# Editing a nanobody against Ferredoxin-6

The target is bacterial Ferredoxin-6: MNLIKITFQDAASGARTVEVEPNGTVMEAAVLNNVAGIVAECGGGCSCATCHVHVDEQWIDRLPAPAPEEGDLVEFLDGAGPTSRLSCQLELTPQLDGLVVRTPHAQG

The starting nanobody, numbered sequentially along its chain: DVQLQESGGGLVQAGGSLRLSCAASGSIDSLNVIGWWRQAPGKEREFVARIQRGSPPKLADSVKGRFTISIDSAENTLALQMNRLKPEDTAVYYCFALDFGLYWGQGTQVTVSS

This is the structural model for those sequences.
């Protein structure tokens, strides 16, 4: 199976590109690759992953529209903006090769 | 994944109060976001309130000053205290959590009579 590249940009740790199979979600790709800014330790050893990402402006219109539940919820998260998506709702496909997303500033 | 179960709904007169609870299968304190949505008959789902890790609680403008959201760590439950209820608050209230995915409870009915 051909791998695709996903780039995660984080203000503190910079950009990280991972190669993954085009299945599962963007969140799963970040977790499997322990991407800084998305996977964080949560008080004594639990994992606190956050779905919220900002999609690069060149990519936002190339993604499927969010389901109403995603669209409404994301508005009420800290750091929400016009390119906000939930990475756990973004299914990986070959068409997403080269996707760029950014972590929100105040992720826990 | 995360299993959520709401309770505390019922029938109440306008001006009254209700407290909803949401039990979670895992530790609520470890979740990134947990909160409440509601859906009235024939309407779209509407955000009510949420707690997000590292942030103050956020409530919809329509319920600010009347509703309070909190976590009871000892009971591992999310609570929604609803005061000064109005007929417009009539809806099924759903608990939701956002962590590795987006998870929902089955809902609890709140009916506010005029």
């Amino acid at each position: 199976m051909n791998l695709i590249k996903i780039t995660f940009q984080d203000a503190a740790s910079g950009a990280r590109t991972v190669e993954v199979e085009p299945n599962g979600t963007v969140m799963e790709a970040a977790v499997l690759n322990n991407v800084a800014g998305i996977v964080a330790e949560c008080g004594g050893g639990c994992s606190c992953a956050t779905c919220h990402v900002h999609v690069d402006e060149q990519w936002i219109d190339r993604l499927p529209a969010p389901a109403p539940e995603e669209g409404d919820l994301v508005e009420f998260l800290d750091g929400a903006g016009p390119t906000s998506r939930l990475s756990c709702q973004l299914e990986l496909t070959p068409q997403l090769d080269g996707l760029v997303v950014r972590t929100p500033h105040a992720q826990g | 994944d995360v299993q959520l179960q709401e309770s505390g709904g019922g029938l109440v007169q306008a001006g009254g109060s209700l407290r909803l609870s949401c039990a979670a299968s895992g530790s609520i304190d470890s979740l990134n976001v947990i909160g409440w949505w509601r859906q009235a008959p024939g309407k779209e789902r509407e955000f009510v309130a949420r707690i997000q890790r590292g942030s103050p609680p956020k409530l919809a403008d329509s319920v600010k000053g009347r509703f309070t959201i909190s976590i009871d760590s000892a009971e591992n439950t999310l609570a929604l205290q609803m005061n000064r209820l109005k007929p417009e608050d009539t809806a099924v209230y759903y608990c939701f959590a956002l962590d590795f995915g987006l998870y929902w409870g089955q809902g609890t009915q709140v009916t506010v009579s005029s």

All structures and binding outcomes here are computed predictions, and none has been measured in the lab.

## CDR1 and CDR3 around the target's Cys51 and Leu73

The first candidate carries N32D, in CDR1. The binder's Asn32 only grazes Ala49 and Thr50 of the target.

The edit is predicted to improve binding, and this candidate becomes the parent sequence. Asp32 forms a hydrogen bond to the backbone of target Cys51. Aspartate is about the size of asparagine but accepts hydrogen bonds more strongly, which probably suits an exposed backbone NH.

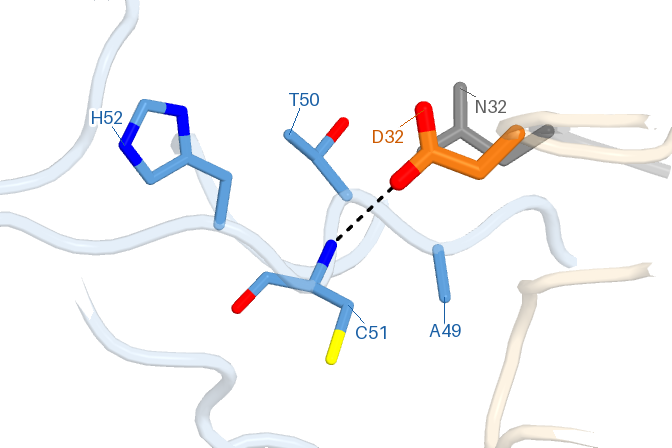
N32D beside Ala49, Thr50 and Cys51, with the old side chain in gray, the new one in orange and the target's residues in blue. Each close-up shows one of several predicted models, with close polar atoms joined by dashes; the description keeps to bonds found in a majority of the models.

In CDR3, L98F puts an aromatic ring in place of a leucine that rests against the target's Cys51 and Leu86.

This candidate ranks far worse than the parent sequence, and the prediction cannot place it on the target with confidence. Phenylalanine may be too large and rigid for the space leucine fills. Leu98 stays.

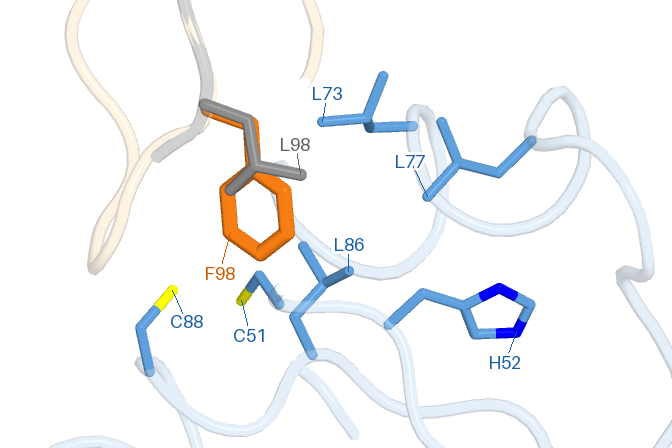
L98F laid onto the parent's pose, among target Cys51, Leu73, Leu77 and Leu86.

Nearby, F96Y adds a hydroxyl to the binder's Phe96, whose ring lies against target Leu73.

The candidate comes out far behind in the prediction and is dropped. Tyr96 still meets Leu73, but the binder's Asp32 trades its hydrogen bond to Cys51 for contact with target Thr50, and its framework Trp37 loses touch with target Glu69. A polar hydroxyl may fit poorly in this hydrophobic spot and nudge the whole binder.

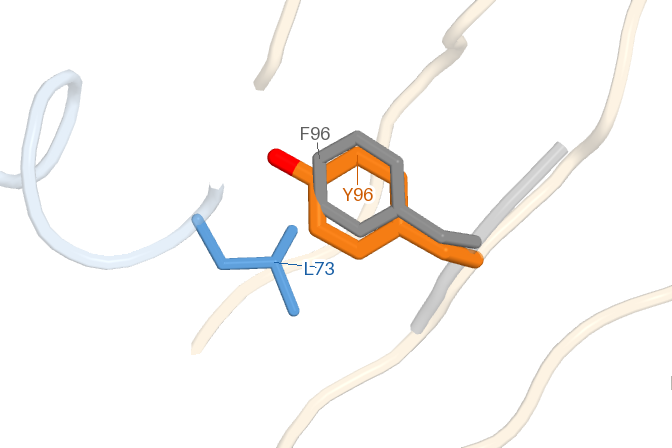
F96Y next to the target's Leu73.

G101V introduces a branched side chain in CDR3, where Gly101 just brushes the target's Cys88.

Predicted binding is severely impaired, with no dependable pose, so the glycine is kept. There may be no room for valine, or the loop may need backbone angles that only glycine adopts easily.

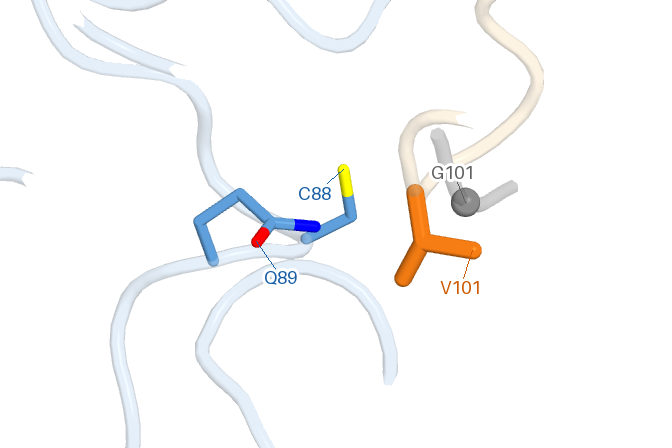
G101V overlaid on the parent's pose, near target Cys88 and Gln89.

## CDR2 and CDR1 along the target's Cys48 and Leu77

R53M replaces a CDR2 arginine with an uncharged, flexible chain. In the parent sequence, Arg53 leans on target Cys48 and hydrogen-bonds to the backbone of Ala49.

The candidate ranks worse and is set aside. Met53 scarcely reaches Cys48, and the binder's Asp32 moves its hydrogen bond from target Cys51 to Thr50. Methionine's side chain cannot donate the bond to Ala49, which may have helped position this edge of the interface.

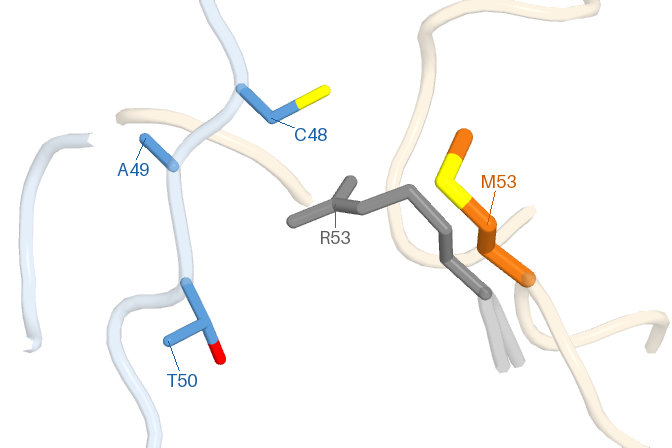
R53M with the target's Cys48, Ala49 and Thr50.

One position earlier, Q52Y changes a glutamine that sits against target Leu77 and hydrogen-bonds to the backbone of Asp78.

It falls far behind the parent sequence in the prediction, and no trustworthy complex emerges. A bulky ring probably cannot put its polar group where the glutamine amide sits. Gln52 remains.

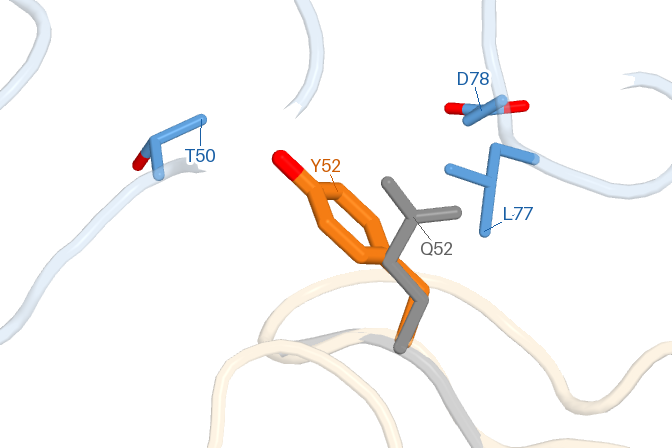
Q52Y superimposed on the parent's pose, by target Thr50, Leu77 and Asp78.

R53I tries a branched hydrophobic residue in place of Arg53, with its contact to target Cys48 and its bond to the Ala49 backbone.

The edit is predicted to impair binding and is not kept. Ile53 makes only glancing contact with Cys48, while the binder's Asp32 loses its bond to Cys51 and settles against target Thr50. Isoleucine seems to lack both the reach and the polar tip this position uses.

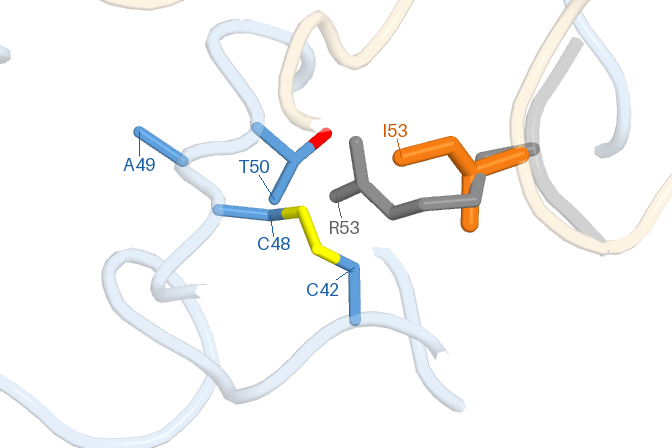
R53I near target Cys42, Cys48, Ala49 and Thr50.

Q52E keeps the shape of the binder's Gln52, which meets target Leu77 and the Asp78 backbone, but turns its amide into a carboxylate.

This candidate ranks far worse, has no reliable placement and is discarded. Charged glutamate cannot donate a hydrogen bond from its side chain, and it would sit beside the acidic Asp78. Either could explain why matching the shape is not enough.

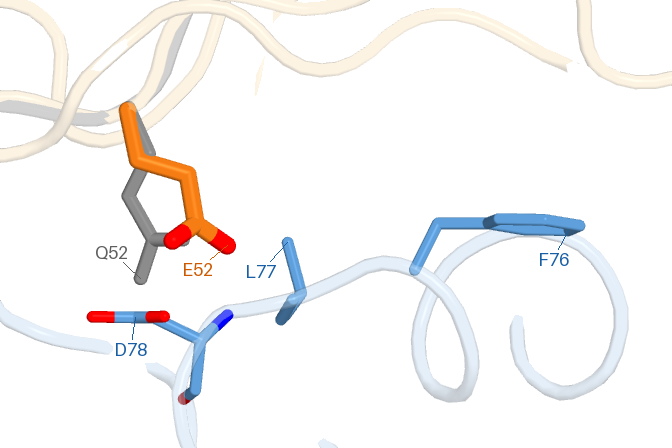
Q52E laid onto the parent's pose, alongside target Phe76, Leu77 and Asp78.

Back in CDR1, V33I adds one carbon to a valine that touches the target's Leu77.

The prediction puts it far behind, without a confident binding arrangement, and Val33 is retained. The fit against Leu77 may be very tight, though the contacts do not explain so large an effect from so small a change.

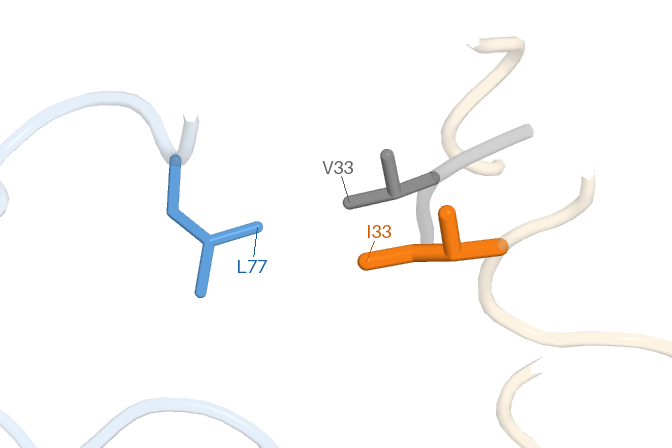
V33I beside the target's Leu77.

R53Q offers a neutral amide where the binder's Arg53 contacts target Cys48 and bonds to the backbone of Ala49.

It ranks worse, leaving the parent sequence unchanged. Gln53 has no consistent contact with the target, and the binder's Asp32 gives up its Cys51 bond to touch and hydrogen-bond with Thr50. Since glutamine can donate hydrogen bonds, arginine's advantage over it, methionine and isoleucine probably lies in length or positive charge.

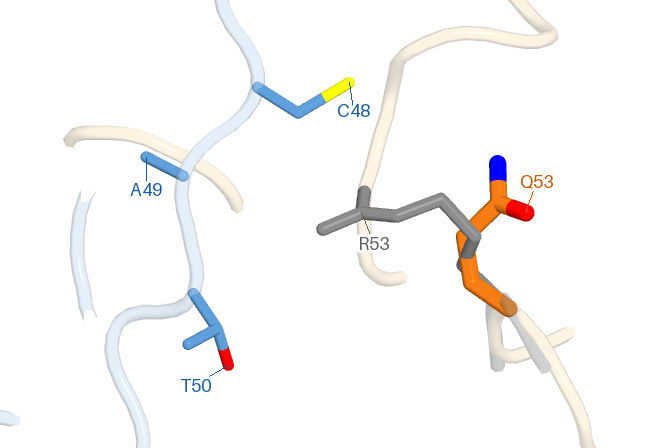
R53Q with target Cys48, Ala49 and Thr50.

## CDR3 at the target's Leu86 and Cys88

L98A cuts the binder's Leu98, which lies against target Cys51 and Leu86, down to a methyl group.

The edit is predicted to impair binding greatly and is dropped. The binder's position becomes uncertain, plausibly because alanine leaves a gap in the hydrophobic contact.

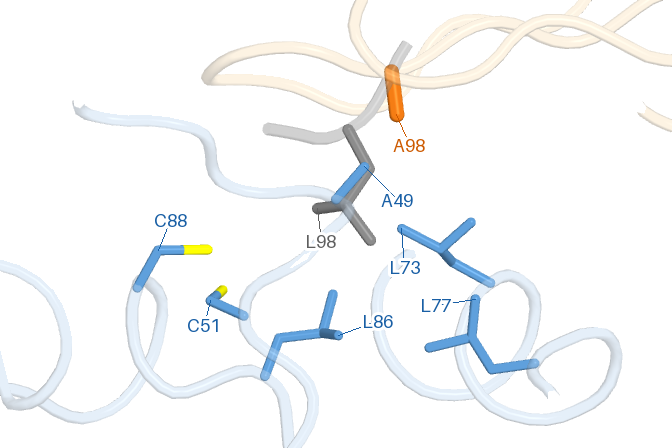
L98A among target Cys51, Leu73, Leu77 and Leu86.

L98I keeps the volume of that leucine next to target Cys51 and Leu86 but moves its branch closer to the backbone.

This candidate comes out ahead in the prediction, so the parent sequence now carries both N32D and L98I. Ile98 holds on to Cys51 and Leu86 and also reaches target Leu73. Elsewhere, the binder's Asp32 adds contact with target Thr50, and its Phe100 loses contact with target Ala49. Alongside the phenylalanine and alanine results, this suggests a site sized for a medium aliphatic chain, with isoleucine the closer fit.

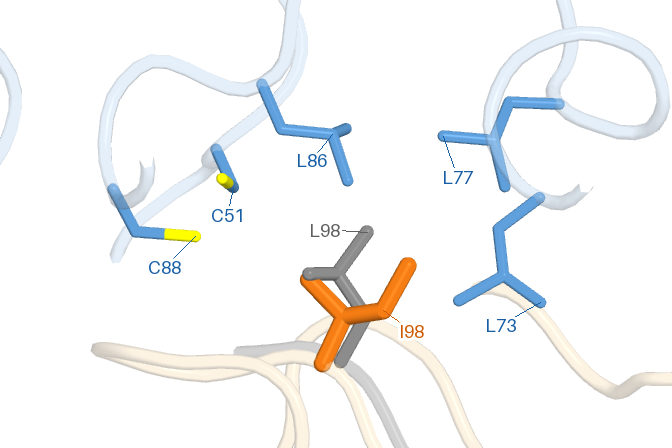
L98I surrounded by target Cys51, Leu73, Leu77, Leu86 and Cys88.

G101R places a long, positive side chain at the binder's Gly101, which now lightly touches target Cys88 and Gln89.

The candidate ranks far worse and yields no convincing pose, so the edit is left out. Although the target has acidic residues such as Glu28 nearby, any attraction seems outweighed by crowding or loop strain.

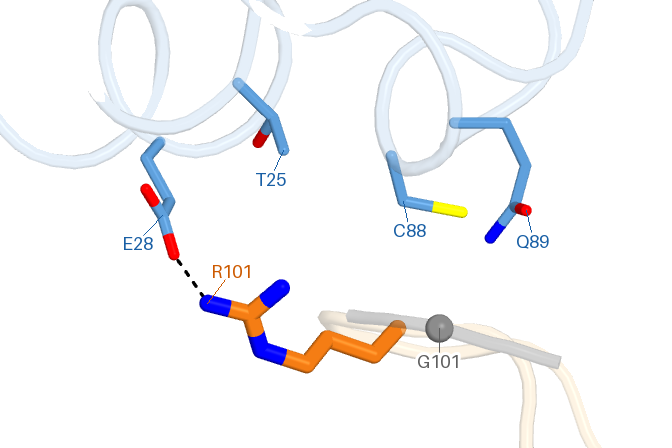
R at position 101 (G101R) near target Thr25, Glu28, Cys88 and Gln89.

G101L puts a hydrophobic leucine at the same glycine, on the fringe of target Cys88 and Gln89.

It too lands far behind in the prediction, with no secure placement, and Gly101 stays. Valine, arginine and leucine differ in shape and charge yet fare alike, which points to a need for glycine's small size or backbone freedom.

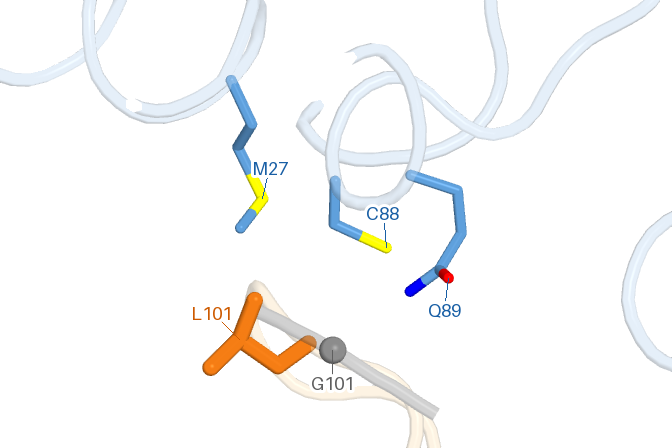
G101L by the target's Met27, Cys88 and Gln89.

## The polar side chains of CDR2 and CDR3

Q52M swaps the binder's Gln52 for a nonpolar chain of similar length. The glutamine still rests on target Leu77 and bonds to the Asp78 backbone.

Predicted binding suffers heavily, the pose is unresolved, and the edit is not carried forward. Methionine could in principle cover Leu77, so the missing amide is the likelier cause, consistent with the tyrosine and glutamate results.

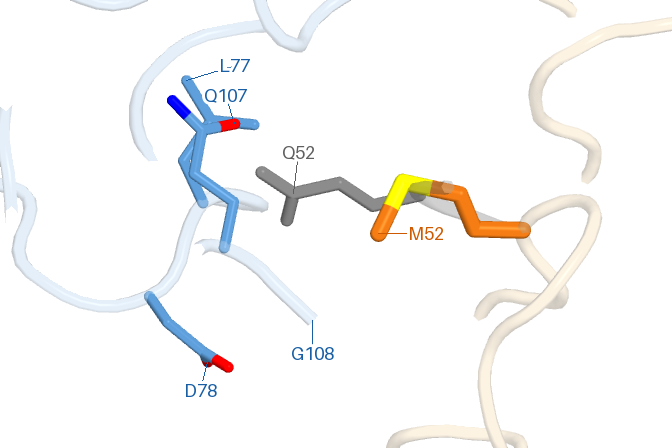
Q52M with target Leu77, Asp78, Gln107 and Gly108.

D99N removes a negative charge from CDR3, where Asp99 skims the target's Met27, Cys51 and Cys88.

The candidate ranks worse, and Asp99 is kept. Asn99 makes faint contact with target Met27, Ala49 and Cys51, and the binder's Phe100 regains Ala49. These small shifts do not account for the result.

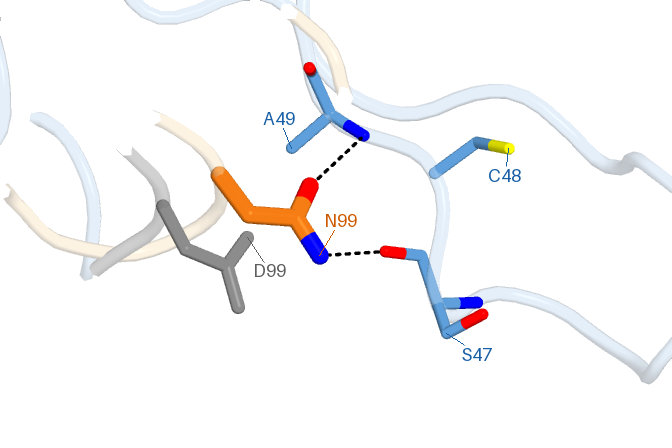
D99N near target Ser47, Cys48 and Ala49.

K58D shortens a CDR2 side chain and reverses its charge. The binder's Lys58 lies against the ring of target Phe76.

This one comes out far behind in the prediction, lacks a credible pose and is set aside. Lysine's long chain and positive tip both suit an aromatic ring, and aspartate offers neither. Extra negative charge may also be unwelcome on this acidic part of the target.

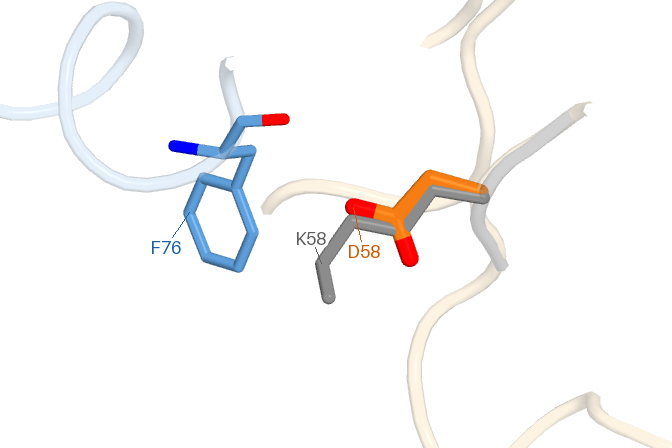
K58D overlaid on the parent's pose, next to target Phe76.

Also in CDR2, S55G removes the side chain of a serine that hydrogen-bonds to the target's Asp78.

The edit is predicted to impair binding sharply, and the complex cannot be modelled with confidence. Losing the hydroxyl probably costs that bond, and glycine may also loosen the loop. Ser55 stays.

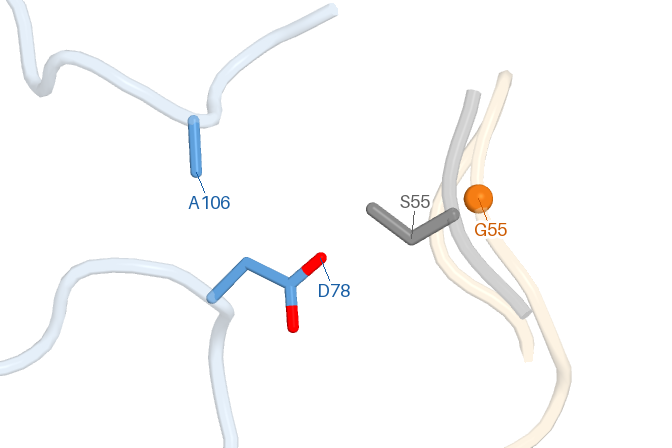
S55G laid onto the parent's pose, with target Asp78 and Ala106.

## The whole interface

The best design overall combines N32D and L98I. It ranks far better than the starting nanobody, and its interface is predicted with moderate confidence.

Its sequence: DVQLQESGGGLVQAGGSLRLSCAASGSIDSLDVIGWWRQAPGKEREFVARIQRGSPPKLADSVKGRFTISIDSAENTLALQMNRLKPEDTAVYYCFAIDFGLYWGQGTQVTVSS

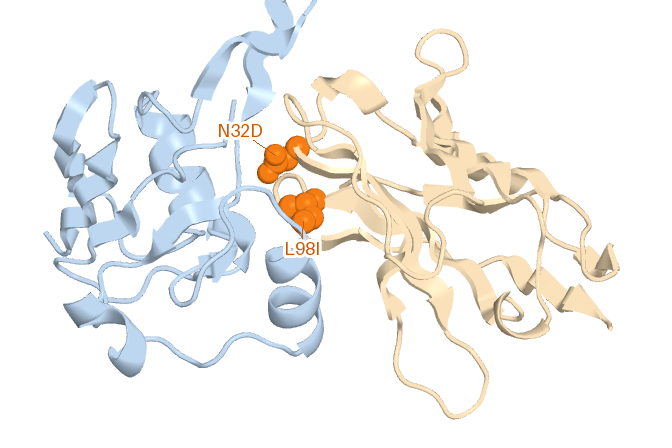
The final complex, with the target in pale blue, the binder in pale orange and the side chains changed by N32D and L98I as orange spheres.

The predictions favor a binder that covers the target's Leu73, Phe76, Leu77 and Leu86 with closely fitted hydrophobic side chains. On the binder, Ile98 spans target Cys51, Leu73 and Leu86, while Trp37, Phe96 and Leu102 also gather on Leu73. The binder's Val33 meets Leu77, and its Phe47 and Lys58 cover Phe76.

Around that patch, they favor specific polar partners. The binder's Asp32 supplies an acceptor for the target's Cys51 backbone, and its long, positive Arg53 reaches Cys48. Target Asp78 is held by the binder's Gln52 amide, Ser55 hydroxyl and a salt bridge from Arg50, while target Glu69 pairs with the binder's Arg45. Those salt bridges appear in the modelled complex, but no edit tests them.

The changes to avoid, by these predictions, are added bulk at binder positions 33 and 101, a hydroxyl on Phe96, and a much larger or smaller residue at 98. The same goes for losing the amide at 52, the hydroxyl at 55 or the charge at 53 or 99, and for reversing the charge at 58. Both retained edits preserve side-chain size, but so do Q52E and D99N, so a good fit appears to need the matching charge and hydrogen-bonding groups as well.